User: The target is a DUF4429 domain-containing protein from Streptomyces: MEIKCVMALVRFEDGWITISKNPKTPQEATVRFRAADVTASRYRSGTRLRNGYLQFKVPKDLVAQEGKGQRVLREEHRVDFGKDRNAESAHLLAAVENARRY

The starting binder is a nanobody, numbered sequentially along its chain: EVQLVESGGGLVQPGGSLRLSCAASGFTFSDYYMSWVRQAPGKGLEWVSYIDPEGDYANYADSVKGRFTISRDNSKNTLYLQMNSLRAEDTASYYCARISGDGWGYDVWGQGTLVTVSS

Co-folded model of the target and the binder:
Amino acid sequence: MEIKCVMALVRFEDGWITISKNPKTPQEATVRFRAADVTASRYRSGTRLRNGYLQFKVPKDLVAQEGKGQRVLREEHRVDFGKDRNAESAHLLAAVENARRY
Amino acid sequence: EVQLVESGGGLVQPGGSLRLSCAASGFTFSDYYMSWVRQAPGKGLEWVSYIDPEGDYANYADSVKGRFTISRDNSKNTLYLQMNSLRAEDTASYYCARISGDGWGYDVWGQGTLVTVSS
Repeated sequence: MEIKCVMALVRFEDGWITISKNPKTPQEATVRFRAADVTASRYRSGTRLRNGYLQFKVPKDLVAQEGKGQRVLREEHRVDFGKDRNAESAHLLAAVENARRY
Repeated sequence: EVQLVESGGGLVQPGGSLRLSCAASGFTFSDYYMSWVRQAPGKGLEWVSYIDPEGDYANYADSVKGRFTISRDNSKNTLYLQMNSLRAEDTASYYCARISGDGWGYDVWGQGTLVTVSS
């Protein structure tokens, strides 16, 4: 499953979360990490007045990086999304949490 | 006409500070995520930071985290970058950019302001 977020695409497939960036813009490298390695997550639904977000906390040494973008040296990985993505984002988080059990 | 105009660049010693401003006009500034992007001489573009429309959340490239602070004043239609503890590798042209309404890229750019960090 894949969600278009602010300056990022978030994909969850085969136990992996991938945060990809628009290749035509200057930004950070694509990062990948396993649902099993997520130590905390946060969710806020979007409203008419402000965007929602997904945030994953992952130990730095367990975050893989791909592509030519700038290196990412942090534990917290937040993406913002518009309110029309609320259901998709909640479903993605639920899928991540389910995969953490297995 | 939609415009972004940067100012505040100049020559500064290592360890020094500068504050960049970006004046926005021709659009509803408070509706948009805004970004700073820089380009060192002879190098490609490097993302520095972005800030949400309300000014409640900011994200930073790891190379500037802890030294640079992005902020905005929606009543003045102005984006800021406070740069502290400047290093030679921070020498670049700094561009203000508007993140598009669909969130996928930059649709408006300023002309840039030059920051030179040299002893």

Advisor: All structures and outcomes here are a structural model's predictions, plausible but unverified by measurement.

User: Predict the consequence of the binder mutations Y33→L/N59→D/Y106→W for target engagement.

Advisor: Probably much weaker engagement. The binder's Y33, in CDR1, rests on target V6 and hydrogen-bonds to N51 and D80, bonds that a leucine side chain cannot make. Y106 in CDR3 lies against target M7, T25 and P26, while N59 in CDR2 only grazes the surface. The variant has no reliable pose, so the starting design remains the template, the best so far on which each step builds.

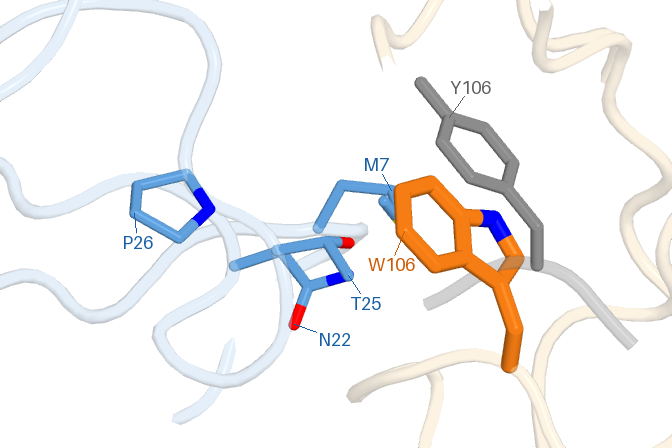
Y106→W near target M7, T25 and P26, with the old side chain gray, the new one orange and target residues blue. Here and below, any dashes link polar atoms that lie close in one sampled model; the text counts only contacts that most of the models share.

User: Gain, loss or no change from D52→N/W104→F?

Advisor: A predicted loss. W104 in CDR3 spreads across target K4, M7, A8, L9, K21 and N22, whereas D52 in CDR2 just brushes target D80. Phenylalanine's smaller ring may cover that patch less well, though the variant's placement is uncertain and neither mutation is tested alone.

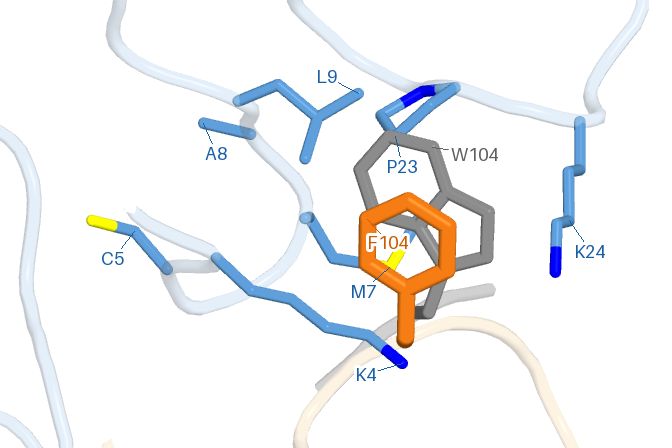
W104→F beside target K4, M7, A8 and L9.

User: What is the net effect on binding when the template is altered to give Y57→W/I99→L/D102→E?

Advisor: A large net loss is predicted. In the template, Y57 of CDR2 leans on target R78, and in CDR3, I99 touches target M7 while D102 forms a salt bridge with target K4. The replacements keep their chemical character but alter shape or reach, which may spoil the fit. No dependable pose shows which matters.

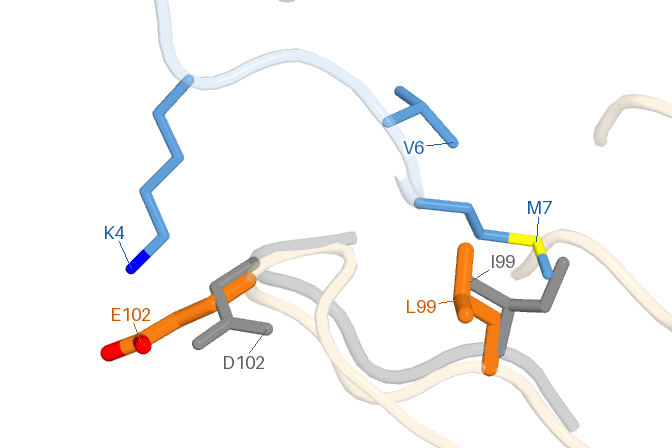
I99→L/D102→E with target K4, V6 and M7.

User: After Y57→K/G105→K, how well does this binder bind?

Advisor: Probably far less well than before. Lysine at binder position 57 replaces a ring lying on target R78 with a like charge, so repulsion is plausible. G105 in CDR3 skims target M7, N22 and T25, where a long side chain may lack room. The new contacts cannot be assigned.

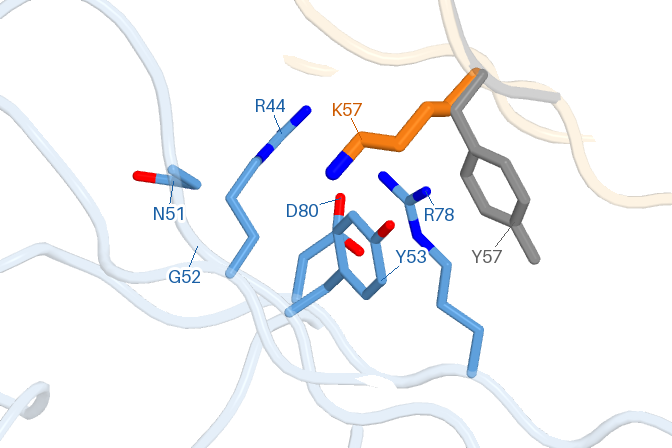
Y57→K laid onto the template's pose, near target R44, R78 and D80.

User: What does Y33→I/Y57→V do to target engagement?

Advisor: It probably weakens it greatly, and the binder finds no convincing placement. Both tyrosines become smaller, branched hydrocarbons. Isoleucine has no hydroxyl for target N51 and D80, and valine offers target R78 no flat face, so either could contribute.

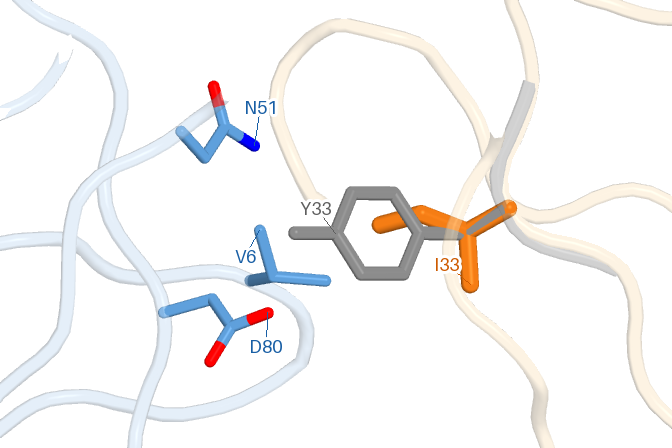
Y33→I overlaid on the template's pose, with target V6, N51 and D80.

User: Is Y57→S/Y106→R a gain, a loss or no change?

Advisor: A large predicted loss. Serine is probably too short to cover target R78 as tyrosine does, and arginine brings a charge to the largely nonpolar patch at target M7, T25 and P26. Both explanations are inferred from the template, since the variant's pose is unresolved.

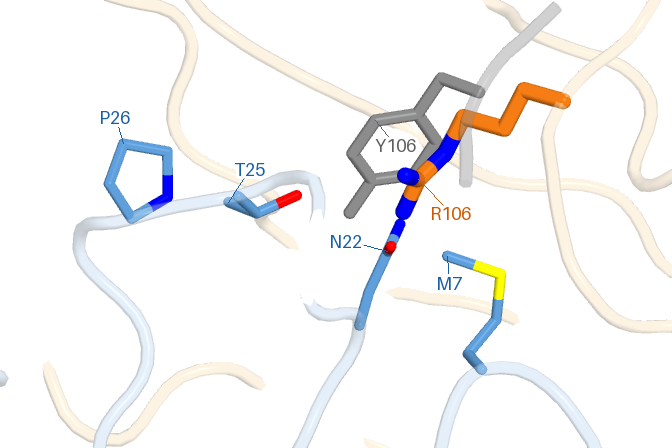
Y106→R beside target M7, N22, T25 and P26.

User: What is the net effect of Y33→L/G103→M/W104→S?

Advisor: A large net loss in predicted binding, with no trustworthy pose. The binder gives up both the Y33 hydroxyl and the broad W104 ring. G103 in CDR3, whose backbone hydrogen-bonds to that of target M7, also acquires a side chain that could reshape the loop. The template is still the starting design.

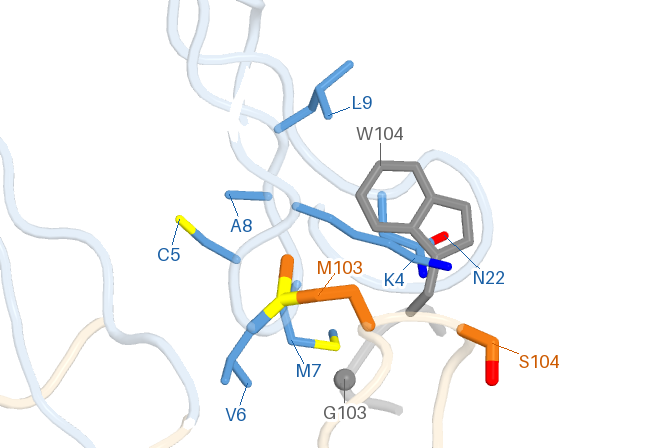
G103→M/W104→S among target K4, M7, A8, L9 and N22.

User: How well does the binder bind after D52→N/I99→Y/G103→N?

Advisor: Probably better than before, and this becomes the template. Where the binder's I99 touches only target M7, Y99 lies against V6 and M7 and hydrogen-bonds to the M7 backbone. Binder N103 loses glycine's bond to that backbone and makes no lasting contact, while N52 only grazes target R78 and D80.

Elsewhere, binder Y33 and Y50 gain contact with target M7. Binder W104 leaves M7 and gains a backbone hydrogen bond to target N22, and the salt bridge from binder D102 to target K4 disappears. Tyrosine's combination of ring and polar tip plausibly suits this hydrophobic loop with its exposed backbone, but the mutations share the credit.

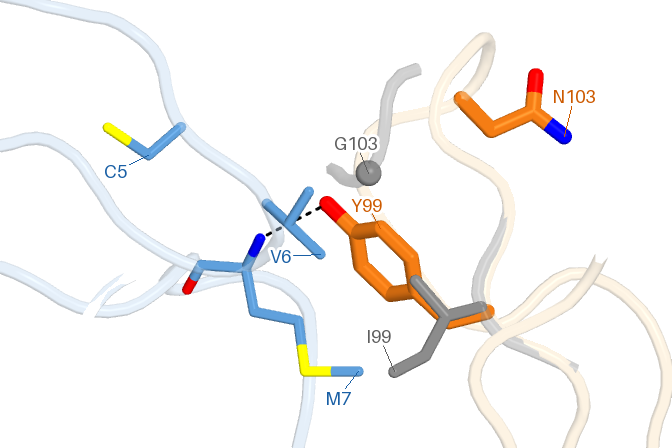
I99→Y/G103→N beside target C5, V6 and M7.

User: Predict how Y33→W/E54→R affects engagement by this new template.

Advisor: Probably much weaker engagement. Binder Y33 now sits against target V6, M7 and D80, still bonding to N51 and D80, and the bulkier tryptophan lacks its hydroxyl. E54 in CDR2 rests on target R50, so arginine there could be repelled. The variant cannot be placed with confidence.

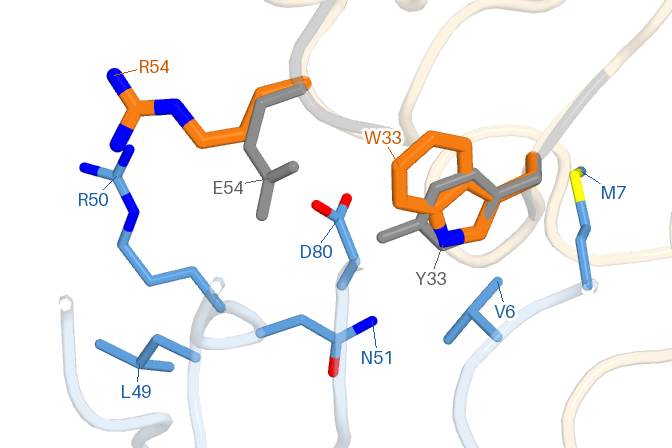
Y33→W/E54→R laid onto the template's pose, near target V6, R50, N51 and D80.

User: Gain, loss or no change from Y33→W/Y57→F?

Advisor: A large loss is expected, with no settled pose. Phenylalanine keeps the ring that meets target R78, whereas tryptophan probably disrupts the bonds to target N51 and D80. Y33→W, shared with the previous step, is the likelier cause, though it is not isolated.

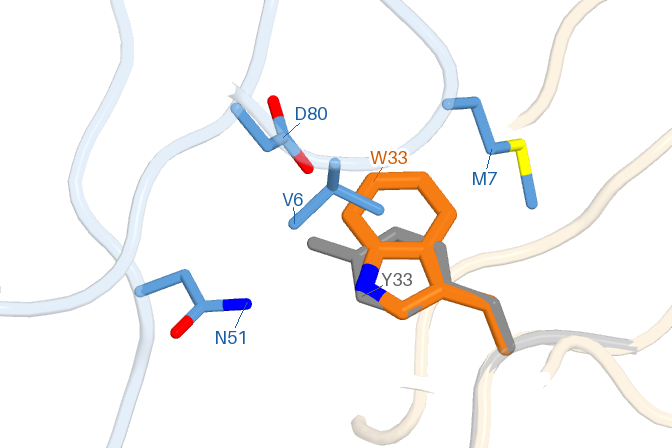
Y33→W superimposed on the template's pose, with target V6, M7, N51 and D80.

User: What is the net effect of altering the template to Y33→R/Y106→W?

Advisor: A large net loss in modelled binding. Arginine might in principle pair with target D80, but it also puts a flexible, charged chain beside the nonpolar V6 and M7. Tryptophan enlarges binder residue 106, which in this template rests on target T25. No clear pose separates the effects.

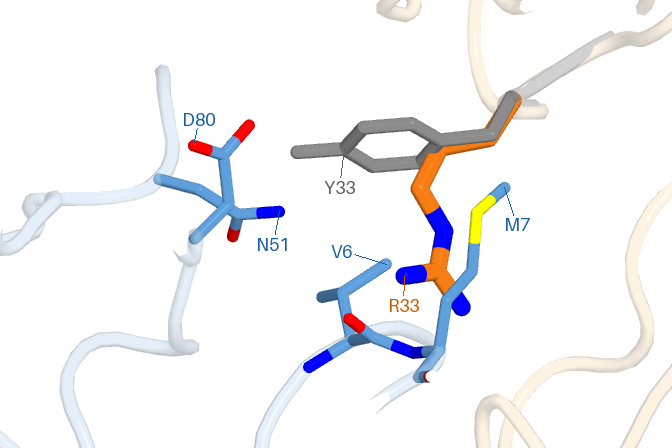
Y33→R laid onto the template's pose, beside target V6, M7 and D80.

User: After Y99→I/Y106→K, how well does it bind?

Advisor: Probably far less well. Restoring isoleucine at binder position 99 presumably forfeits the contact with target V6 and the bond to the M7 backbone, while lysine removes the ring beside target T25. With paired mutations and an uncertain pose, this supports a role for Y99 without proving it.

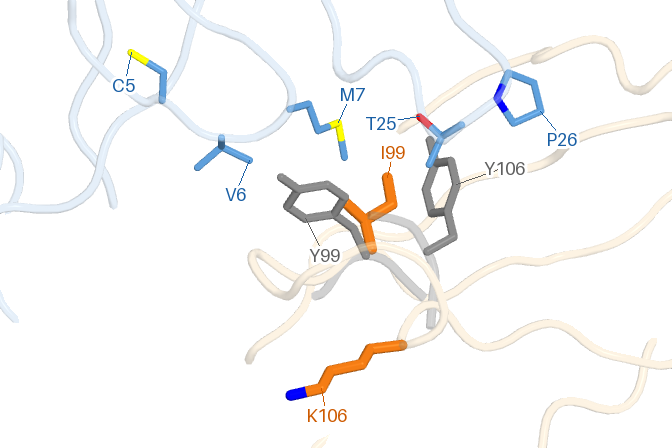
Y99→I/Y106→K overlaid on the template's pose, with target V6, M7, T25 and P26.

User: Predict the consequence of Y33→V/Y57→E for engagement.

Advisor: Probably much weaker engagement, with no credible placement. Valine cannot reproduce tyrosine's bonds to target N51 and D80. Glutamate could attract target R78, but it sacrifices the ring lying there, and any attraction appears too small to rescue the pair.

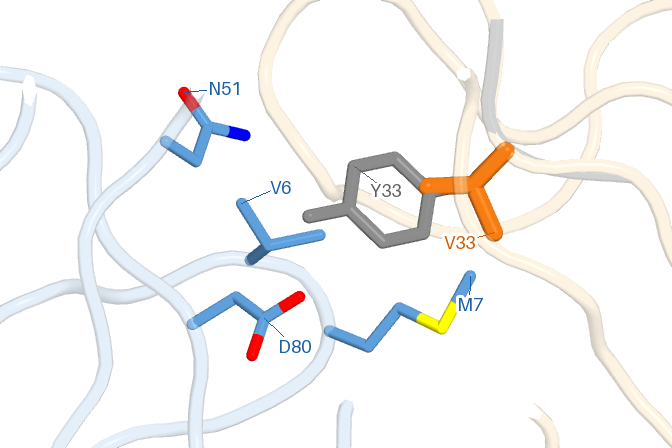
Y33→V set on the template's pose, near target V6, M7, N51 and D80.

User: Does Y33→Q/Y50→R bring a gain, a loss or no change?

Advisor: A large predicted loss. Binder Y33 and Y50, the latter in CDR2, both touch target M7, and methionine generally sits well against aromatic rings. Glutamine can hydrogen-bond, but these polar replacements probably strip away that aromatic surround. Their own contacts remain undetermined.

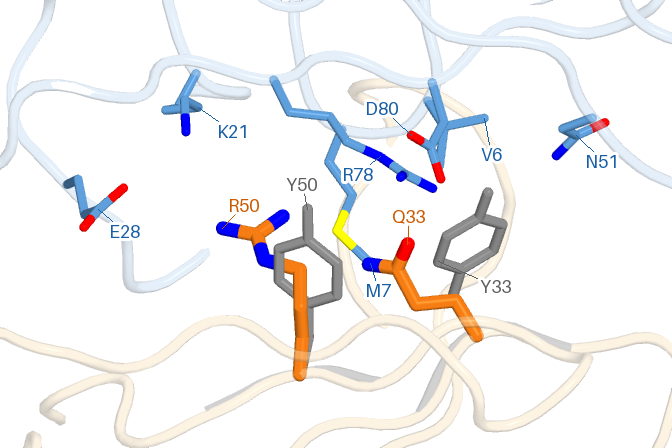
Y33→Q/Y50→R laid onto the template's pose, with target M7, E28, N51 and D80.

User: What net effect does Y33→I/Y106→N have on binding?

Advisor: A large net loss is computed, without a reliable pose. Isoleucine keeps binder position 33 hydrophobic but cannot bond to target N51 or D80. Asparagine likely offers target T25 less surface than tyrosine does.

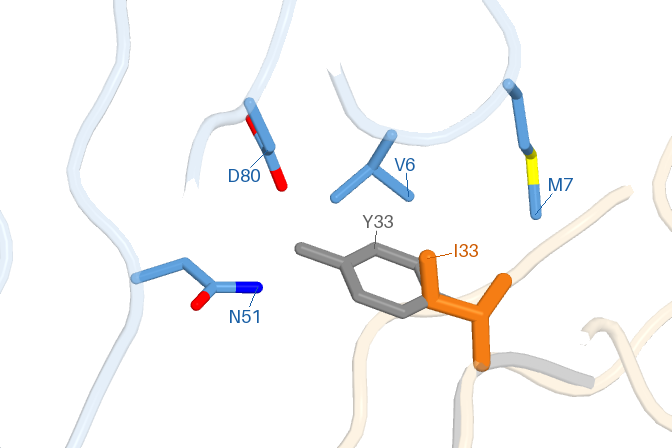
Y33→I superimposed on the template's pose, beside target V6, M7, N51 and D80.

User: How well does the binder bind with Y33→K/N59→I?

Advisor: Probably much less well, so the template stays as it is. Lysine complements the charge of target D80 but has no ring for V6 and M7. Binder N59 only brushes target E28 and R74, charged neighbours that may suit isoleucine poorly. The pose is too uncertain to confirm either idea.

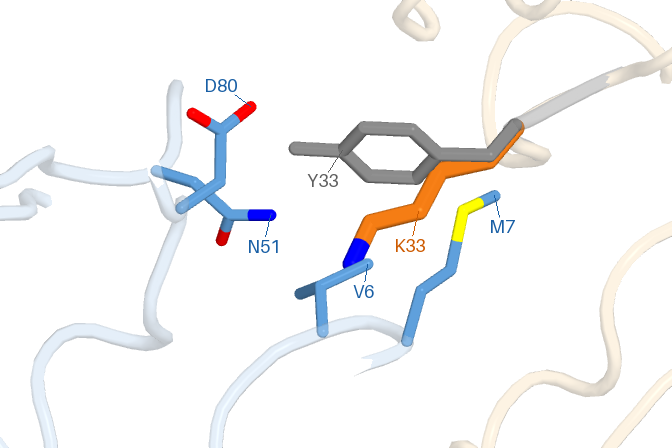
Y33→K overlaid on the template's pose, near target V6, M7 and D80.

User: Predict the consequence of Y57→F/G101→Q for target engagement.

Advisor: Probably much stronger engagement, and both mutations are kept. G101 in CDR3 has no steady contact, whereas Q101 hydrogen-bonds to the backbone of target C5 and rests on V6. Binder F57 still lies on target R78, so that contact seems not to need the hydroxyl.

A salt bridge from binder D56 to target R50 is lost, but so is a close approach of like charges between binder K65 and target R74. Glutamine's added contacts are a plausible source of the gain, although no variant isolates them.

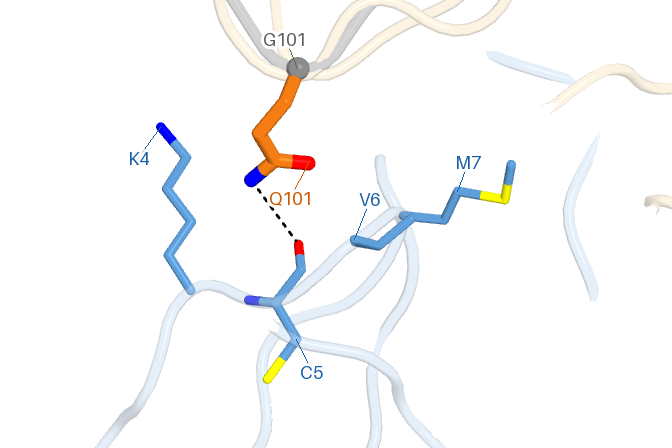
G101→Q beside target K4, C5, V6 and M7.

User: Which design is best overall?

Advisor: The one carrying D52→N/Y57→F/I99→Y/G101→Q/G103→N, predicted to bind far better than the start: EVQLVESGGGLVQPGGSLRLSCAASGFTFSDYYMSWVRQAPGKGLEWVSYINPEGDFANYADSVKGRFTISRDNSKNTLYLQMNSLRAEDTASYYCARYSQDNWGYDVWGQGTLVTVSS

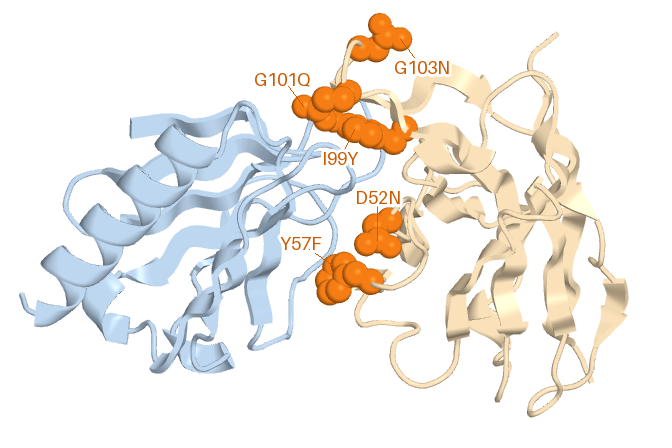
The final complex, with the target pale blue, the binder pale orange and side chains that differ from the start as orange spheres.

User: What does this target want from a binder?

Advisor: The predictions favor aromatic rings around target V6 and M7, supplied by binder Y33, Y50 and Y99, together with hydrogen bonds to the target backbone at C5 and M7 from binder Q101 and Y99. Tyrosine seems especially suited to binder position 33, where it also bonds to target N51 and D80.

They also favor keeping the binder's broad W104 against target K4, A8, L9 and N22, its Y106 against target T25 and P26, and phenylalanine or tyrosine at 57 against target R78. The binder's framework, never mutated here, contributes too: V37, L45, W47 and W109 surround target P26, E46 and W47 meet target Q70, and D62 meets target V72 and L73.

The predictions argue against replacing binder Y33 or Y106, shrinking W104, losing the ring at 57, or placing positive charges opposite target R50 and R78. Because every step combines mutations, these preferences are inferences from the overall pattern.